The target is Immunity protein 74 from Pelosinus.

Target sequence: MEVIATTSNLRVEIAGRAANIQGEMLIDGFLAYTDTMKYWEPPYESIQIEERIKAELIRCLIKETKNSNFKIRFN

Starting minibinder sequence: FNALRRSADNPEPTMVIRDGRTHPGLYFIERDGDRYRFLIELADGNQKSATRPSRDAAQQWIYLAAIELLR

Predicted complex (target, then binder):
């Protein structure tokens, strides 16, 4: 799983698909907006992110960063 | 040096996360005639730059360049 944050976006790549999650970069991490996780990026933009997959992505993103100086949180 | 021009070009923060490690950095995109030049630099001093035909192409390249800098 690879993650790239900018000031307003978090791009997550997993299993050959990528999702762009909107949010805001903070001094100590990133606050992502859960309800912006709807569709995969092209070429899979017609496929909704399944609720089970969305929940797992959220858990992984929090877990991967909880012990770092760049913590990812969700609203 | 051309890669270190600051402030007036409004560099933006980025964070690359791979294998549970975080890599802070900065990037910027500037117009160069009819093309777009960008640079990304991570805190360890590694950097990449390129020129692309559109702003969208430059933005997509930032994601790929960030991963390549960690290899």
């Amino acid at each position: 799983m690879e993650v790239i944050a900018t000031t307003s976006n978090l791009r997550v790549e997993i299993a050959g698909r990528a999702a762009n999650i909107q949010g805001e970069m903070l001094i100590d991490g990133f606050l992502a907006y859960t309800d912006t996780m709807k569709y995969w990026e092209p070429p899979y933009e017609s496929i909704q992110i399944e609720e089970r997959i969305k929940a797992e992505l959220i858990r992984c993103l929090i877990k991967e960063t909880k012990n770092s100086n760049f913590k990812i949180r969700f609203n | 040096f051309n890669a270190l021009r600051r402030s007036a070009d409004n560099p933006e923060p980025t964070m690359v996360i791979r294998d549970g490690r975080t890599h802070p950095g900065l990037y910027f995109i500037e117009r160069d005639g009819d093309r777009y030049r960008f640079l990304i630099e991570l805190a360890d001093g590694n950097q990449k730059s390129a020129t692309r035909p559109s702003r969208d192409a430059a933005q997509q390249w930032i994601y790929l360049a960030a991963i390549e800098l960690l290899r």

All structures were predicted, and effects on binding were judged from those models rather than measured.

The first round made the binder substitution T22S, which was predicted to be harmless but no improvement. Thr22, in the second strand, had only grazed target Ser68, Asn69 and Phe70, so its methyl group probably contributed little. The serine variant could not be placed reliably, and the starting design remained the parent.

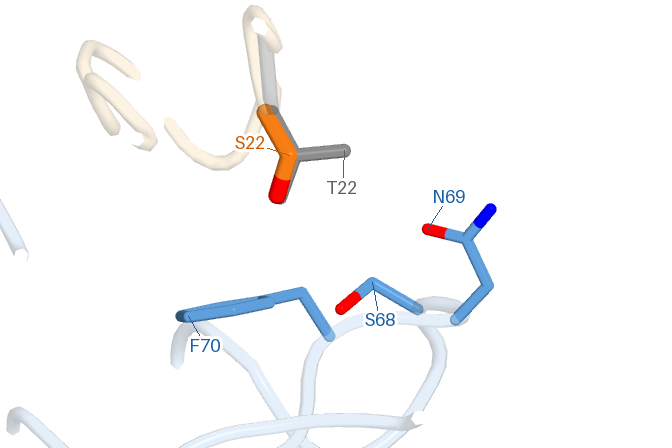
T22S beside target Ser68, Asn69 and Phe70, with the old side chain in gray, the new one in orange and target residues in blue. Here and below, any dashes link polar atoms that lie close in one sampled model; the discussion ignores those that don't recur across predictions.

With V16R, the modelled interface deteriorated. Val16, in the binder's first strand, had rested against target Ile4, while the arginine variant gave no dependable pose. A long, charged side chain may be a poor replacement for a compact, strand-favoring one beside that hydrophobic residue. Valine was kept.

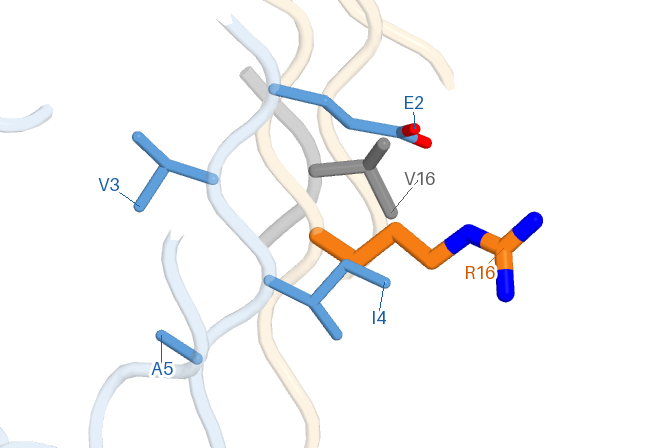
V16R with target Glu2, Val3, Ile4 and Ala5.

G20P was expected to hurt and was not carried forward. The backbone of Gly20, in a binder loop, had formed a hydrogen bond with target Glu64. The variant's contacts were uncertain, but proline has no amide hydrogen and restricts the backbone, and either property could disturb such a bond.

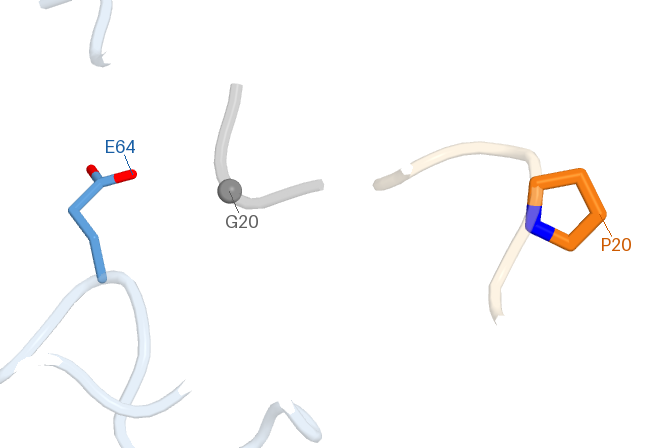
G20P laid onto the parent's pose, with target Glu64.

The next round tried T14I, and the modelled interface improved greatly. Thr14, in the first strand, had made a hydrogen bond to the backbone of target Ala5, whereas isoleucine packed against target Ile4 and Thr6. Elsewhere, binder Ile17 gained contact with target Thr65, while binder Glu12 and Pro13 lost their contacts with target Thr7. Isoleucine keeps the beta branching that suits a strand and adds nonpolar surface, which apparently outweighed the lost hydrogen bonds. This variant became the parent.

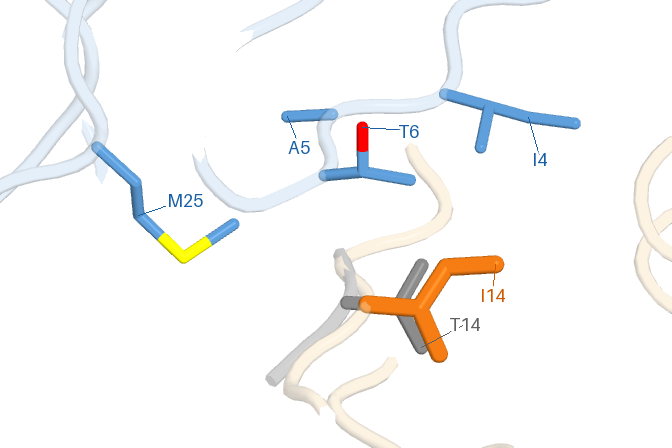
T14I with target Ile4, Ala5, Thr6 and Met25.

F28A made little difference to predicted binding and was set aside in this round. Neither phenylalanine nor alanine at this second-strand position held a consistent contact with the target.

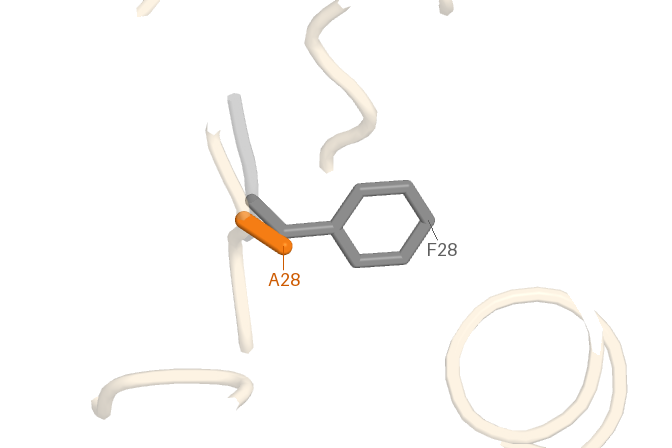
F28A, with no target residue close enough to be drawn.

G20H was predicted to be very harmful, so glycine stayed. The parent's backbone hydrogen bond to target Glu64 could not be assessed in the variant, whose placement was uncertain. Since both proline and histidine fared poorly, the loop may need a backbone shape or a close approach that glycine allows most easily.

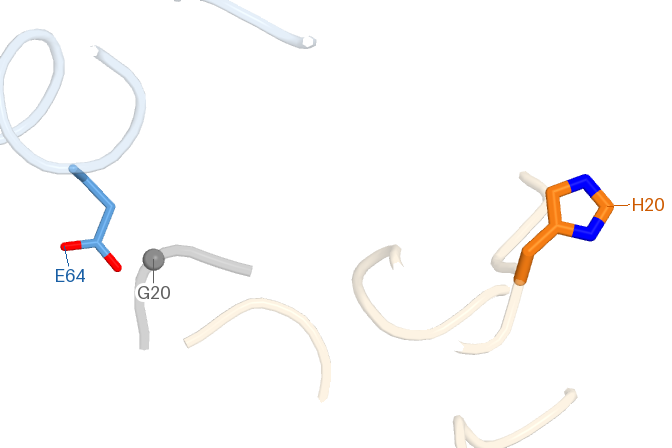
G20H laid onto the parent's pose, with target Glu64.

Made together, I17L and I67V left the modelled interface about as good as before, and neither was kept. In the first strand, Leu17 preserved the backbone hydrogen bond with target Val3 and the packing against Val3 and Phe70, but lost target Thr65. In the second helix, Val67 still reached target Glu2 but no longer Ile4. Binder Val16 gained packing against that same Ile4, and binder Gly20 lost its bond to target Glu64. Similar aliphatic side chains seemed tolerable as a pair, though their separate effects were unknown.

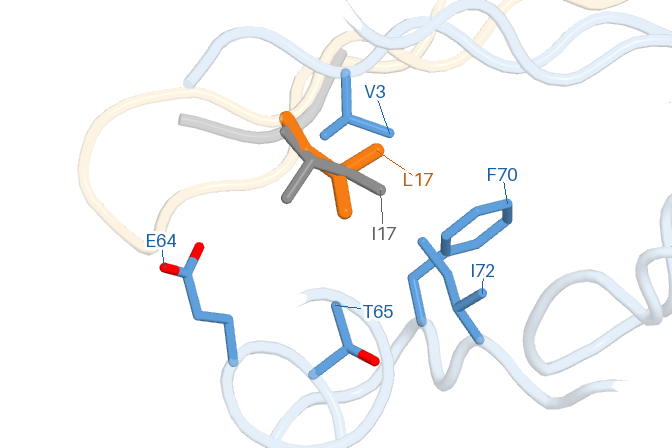
I17L with target Val3, Glu64, Thr65, Phe70 and Ile72.

Under A66Y, the modelled interface deteriorated sharply, and the parent stood. Ala66, in the second helix, had lain just within reach of target Ile4. No trustworthy pose emerged for the tyrosine variant, but its large ring may have crowded either the target strand or the binder's own fold.

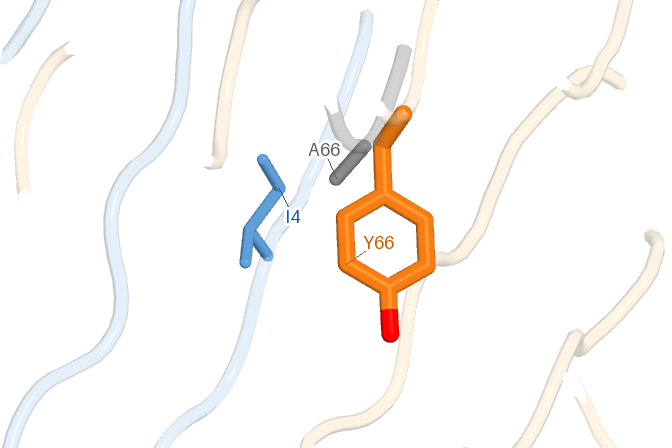
A66Y with target Ile4.

V16E was expected to hurt considerably and was dropped. In this parent, Val16 only brushed target Val3 and Ile4, and the glutamate variant could not be positioned with confidence. Repulsion from target Glu2 was possible, but would not explain why arginine had also fared poorly. A likelier common cause was the introduction of charge beside hydrophobic residues, or the loss of beta branching in the strand.

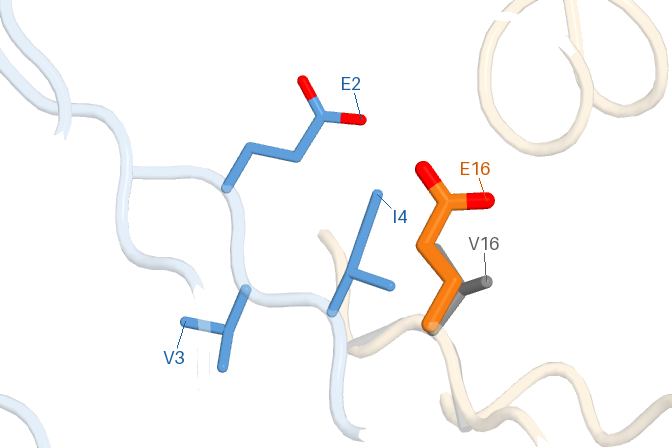
V16E with target Glu2, Val3 and Ile4.

The substitution R18K was predicted to be neutral, leaving the parent unchanged. At this first-strand position, both arginine and lysine made only glancing contact with target Glu2 and Glu64. Each offered a positive charge near those acidic residues, which may be why they were interchangeable.

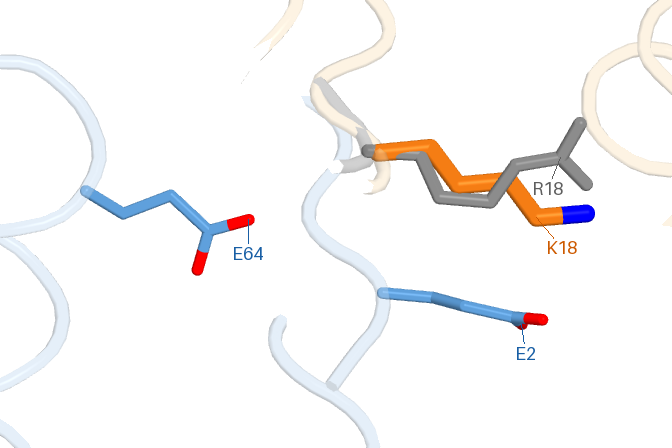
R18K with target Glu2 and Glu64.

I14V was predicted to be harmful. Where binder Ile14 had packed against target Ile4 and Thr6, valine merely skimmed those residues, along with Ala5 and Met25. Both side chains are nonpolar and beta-branched, so the reach of isoleucine's extra carbon seemed to matter. Ile14 was retained.

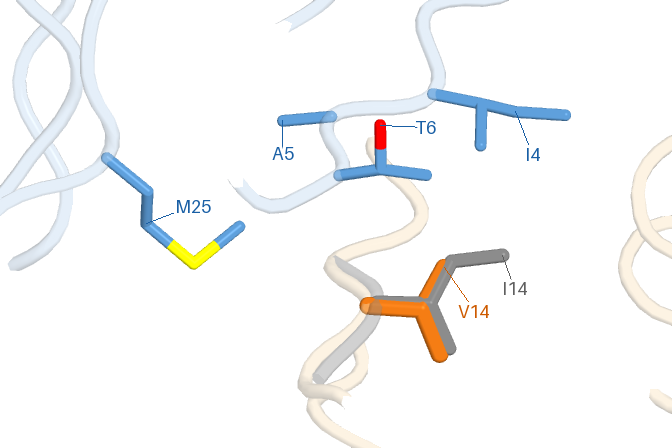
I14V with target Ile4, Ala5, Thr6 and Met25.

Another round combined F28A with R71Q, and the modelled interface improved, so both entered the parent. Neither position 28 nor the binder's C-terminal position 71 had a steady target contact before or after, although binder Glu12 regained its hydrogen bond to target Thr7. F28A alone had been neutral on the same parent, which pointed to R71Q or to the combination. The contacts did not reveal how either would act.

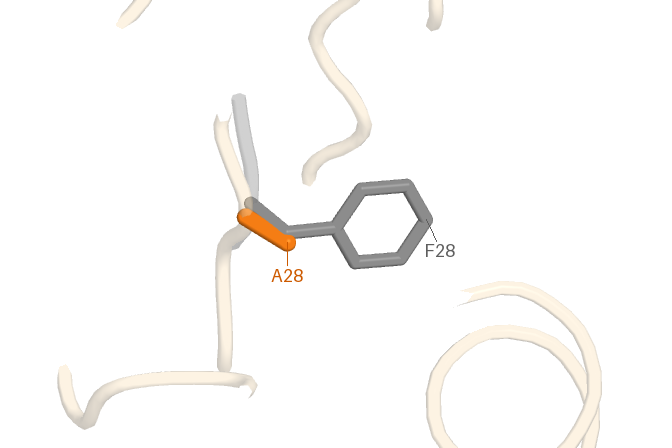
F28A, made here alongside R71Q, with no target residue near enough to be drawn.

F38A was expected to help and was carried forward. This third-strand position had no lasting contact with the target as either residue, and the bond from binder Glu12 to target Thr7 disappeared again. The contacts therefore did not explain the gain. Removing the ring might have changed how the binder's sheet settled, but that was conjecture.

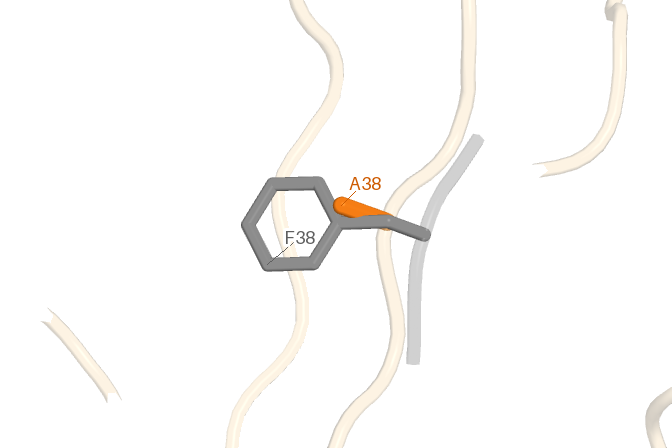
F38A, with no target residue within drawing range.

The pair E30K and Y63R was predicted to be harmful and was not adopted. Position 30, in the second strand, made no steady target contact in either form. Tyr63, in the second helix, had packed against target Ile4 and Arg11, whereas arginine kept only Ile4. Binder Asp19 also lost a backbone hydrogen bond to target Glu64. The decline came even though binder Glu12 recovered its bond to target Thr7 and binder Arg18 gained packing and a salt bridge with target Glu2. Replacing an aromatic ring with a positive charge near target Arg11 was a plausible cause, but E30K could not be ruled out.

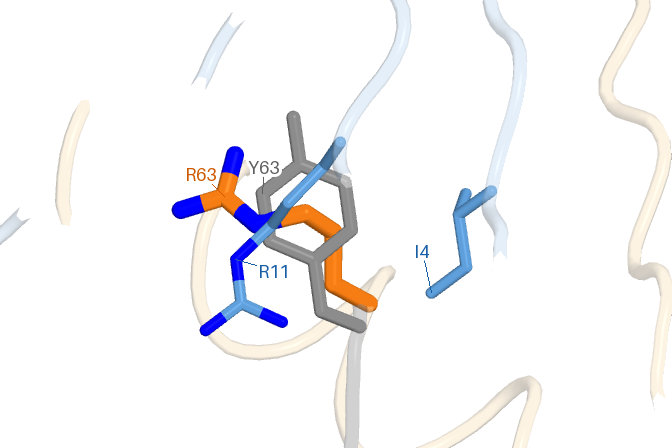
Y63R with target Ile4 and Arg11.

V16I was expected neither to help nor to hurt, and valine remained. Isoleucine turned a light touch on target Val3 and Ile4 into firmer packing against Ile4, while binder Asp19 lost its backbone bond to target Glu64. Set against the two charged variants, this suggested that position 16 suited a nonpolar, beta-branched residue of either size.

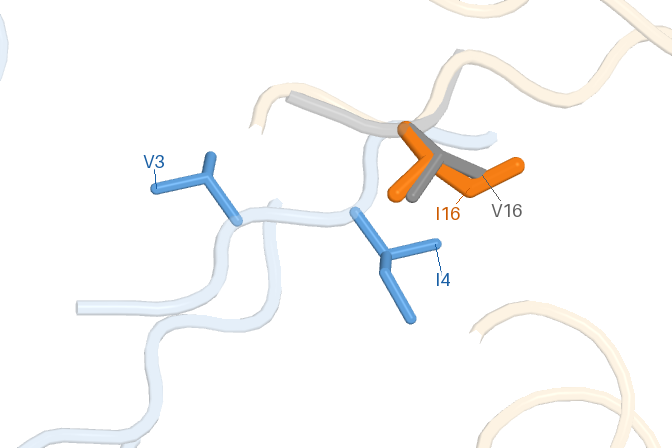
V16I with target Val3 and Ile4.

With Y63W, the modelled interface deteriorated, and tyrosine was kept. Tryptophan lay against target Ile4 and Arg11 just as tyrosine had, so the contacts offered no clear explanation. The larger ring may have fitted less well, or the tyrosine hydroxyl may have been useful.

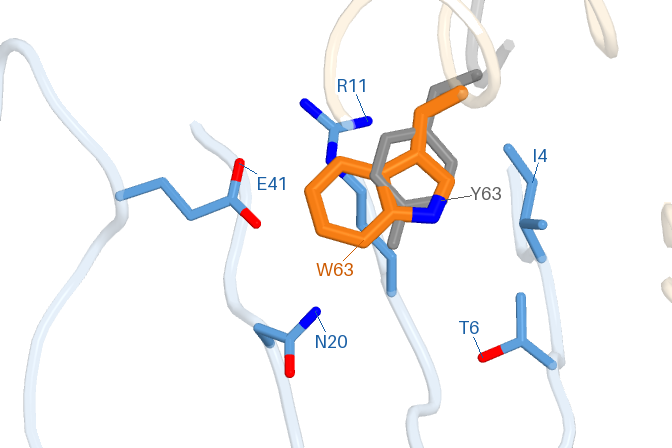
Y63W with target Ile4, Thr6, Arg11, Asn20 and Glu41.

The best design overall carried T14I, F28A, F38A and R71Q. Its interface was modelled with confidence, and it was predicted to bind far better than the starting design.

Its sequence: FNALRRSADNPEPIMVIRDGRTHPGLYAIERDGDRYRALIELADGNQKSATRPSRDAAQQWIYLAAIELLQ

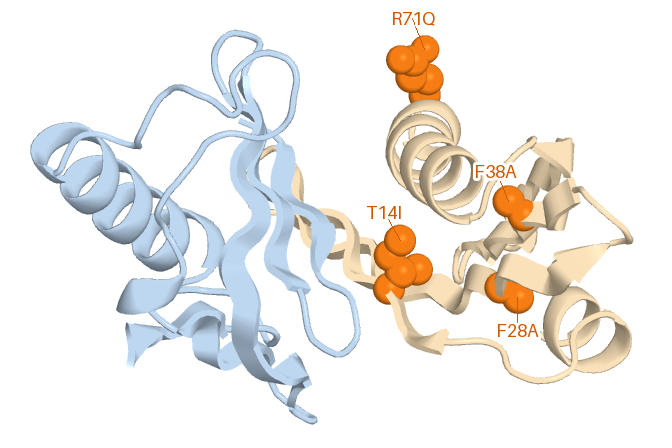
The whole final complex, with the target in pale blue, the binder in pale orange and the side chains that differ from the start as orange spheres.

For this target, the predictions favored a binder strand that paired with the target's N-terminal strand, through backbone hydrogen bonds from binder Met15 to target Ala5 and from binder Ile17 to target Val3. Nonpolar side chains surrounded that pairing. The clearest preference was for isoleucine at binder position 14, which reached target Ile4 and Thr6 better than threonine or valine did. Binder Pro13 met target Met25, binder Met15 and Ile17 shared target Phe70, and Ile17 also covered target Val3 and Thr65.

Beyond the strand, the models favored glycine at binder position 20, where the backbones of Asp19 and Gly20 bonded to target Glu64, and tyrosine at position 63 against target Ile4 and Arg11. Binder Tyr27 against target Thr6 and an aliphatic residue at position 67 beside target Glu2 completed the interface. Position 16 accepted valine or isoleucine, and position 18 arginine or lysine. Some substitutions away from the interface were also predicted to help, for unclear reasons. The predictions argued against charge at binder position 16, proline or histidine at 20, a bulky ring at 66, and tryptophan or, less certainly, arginine at 63.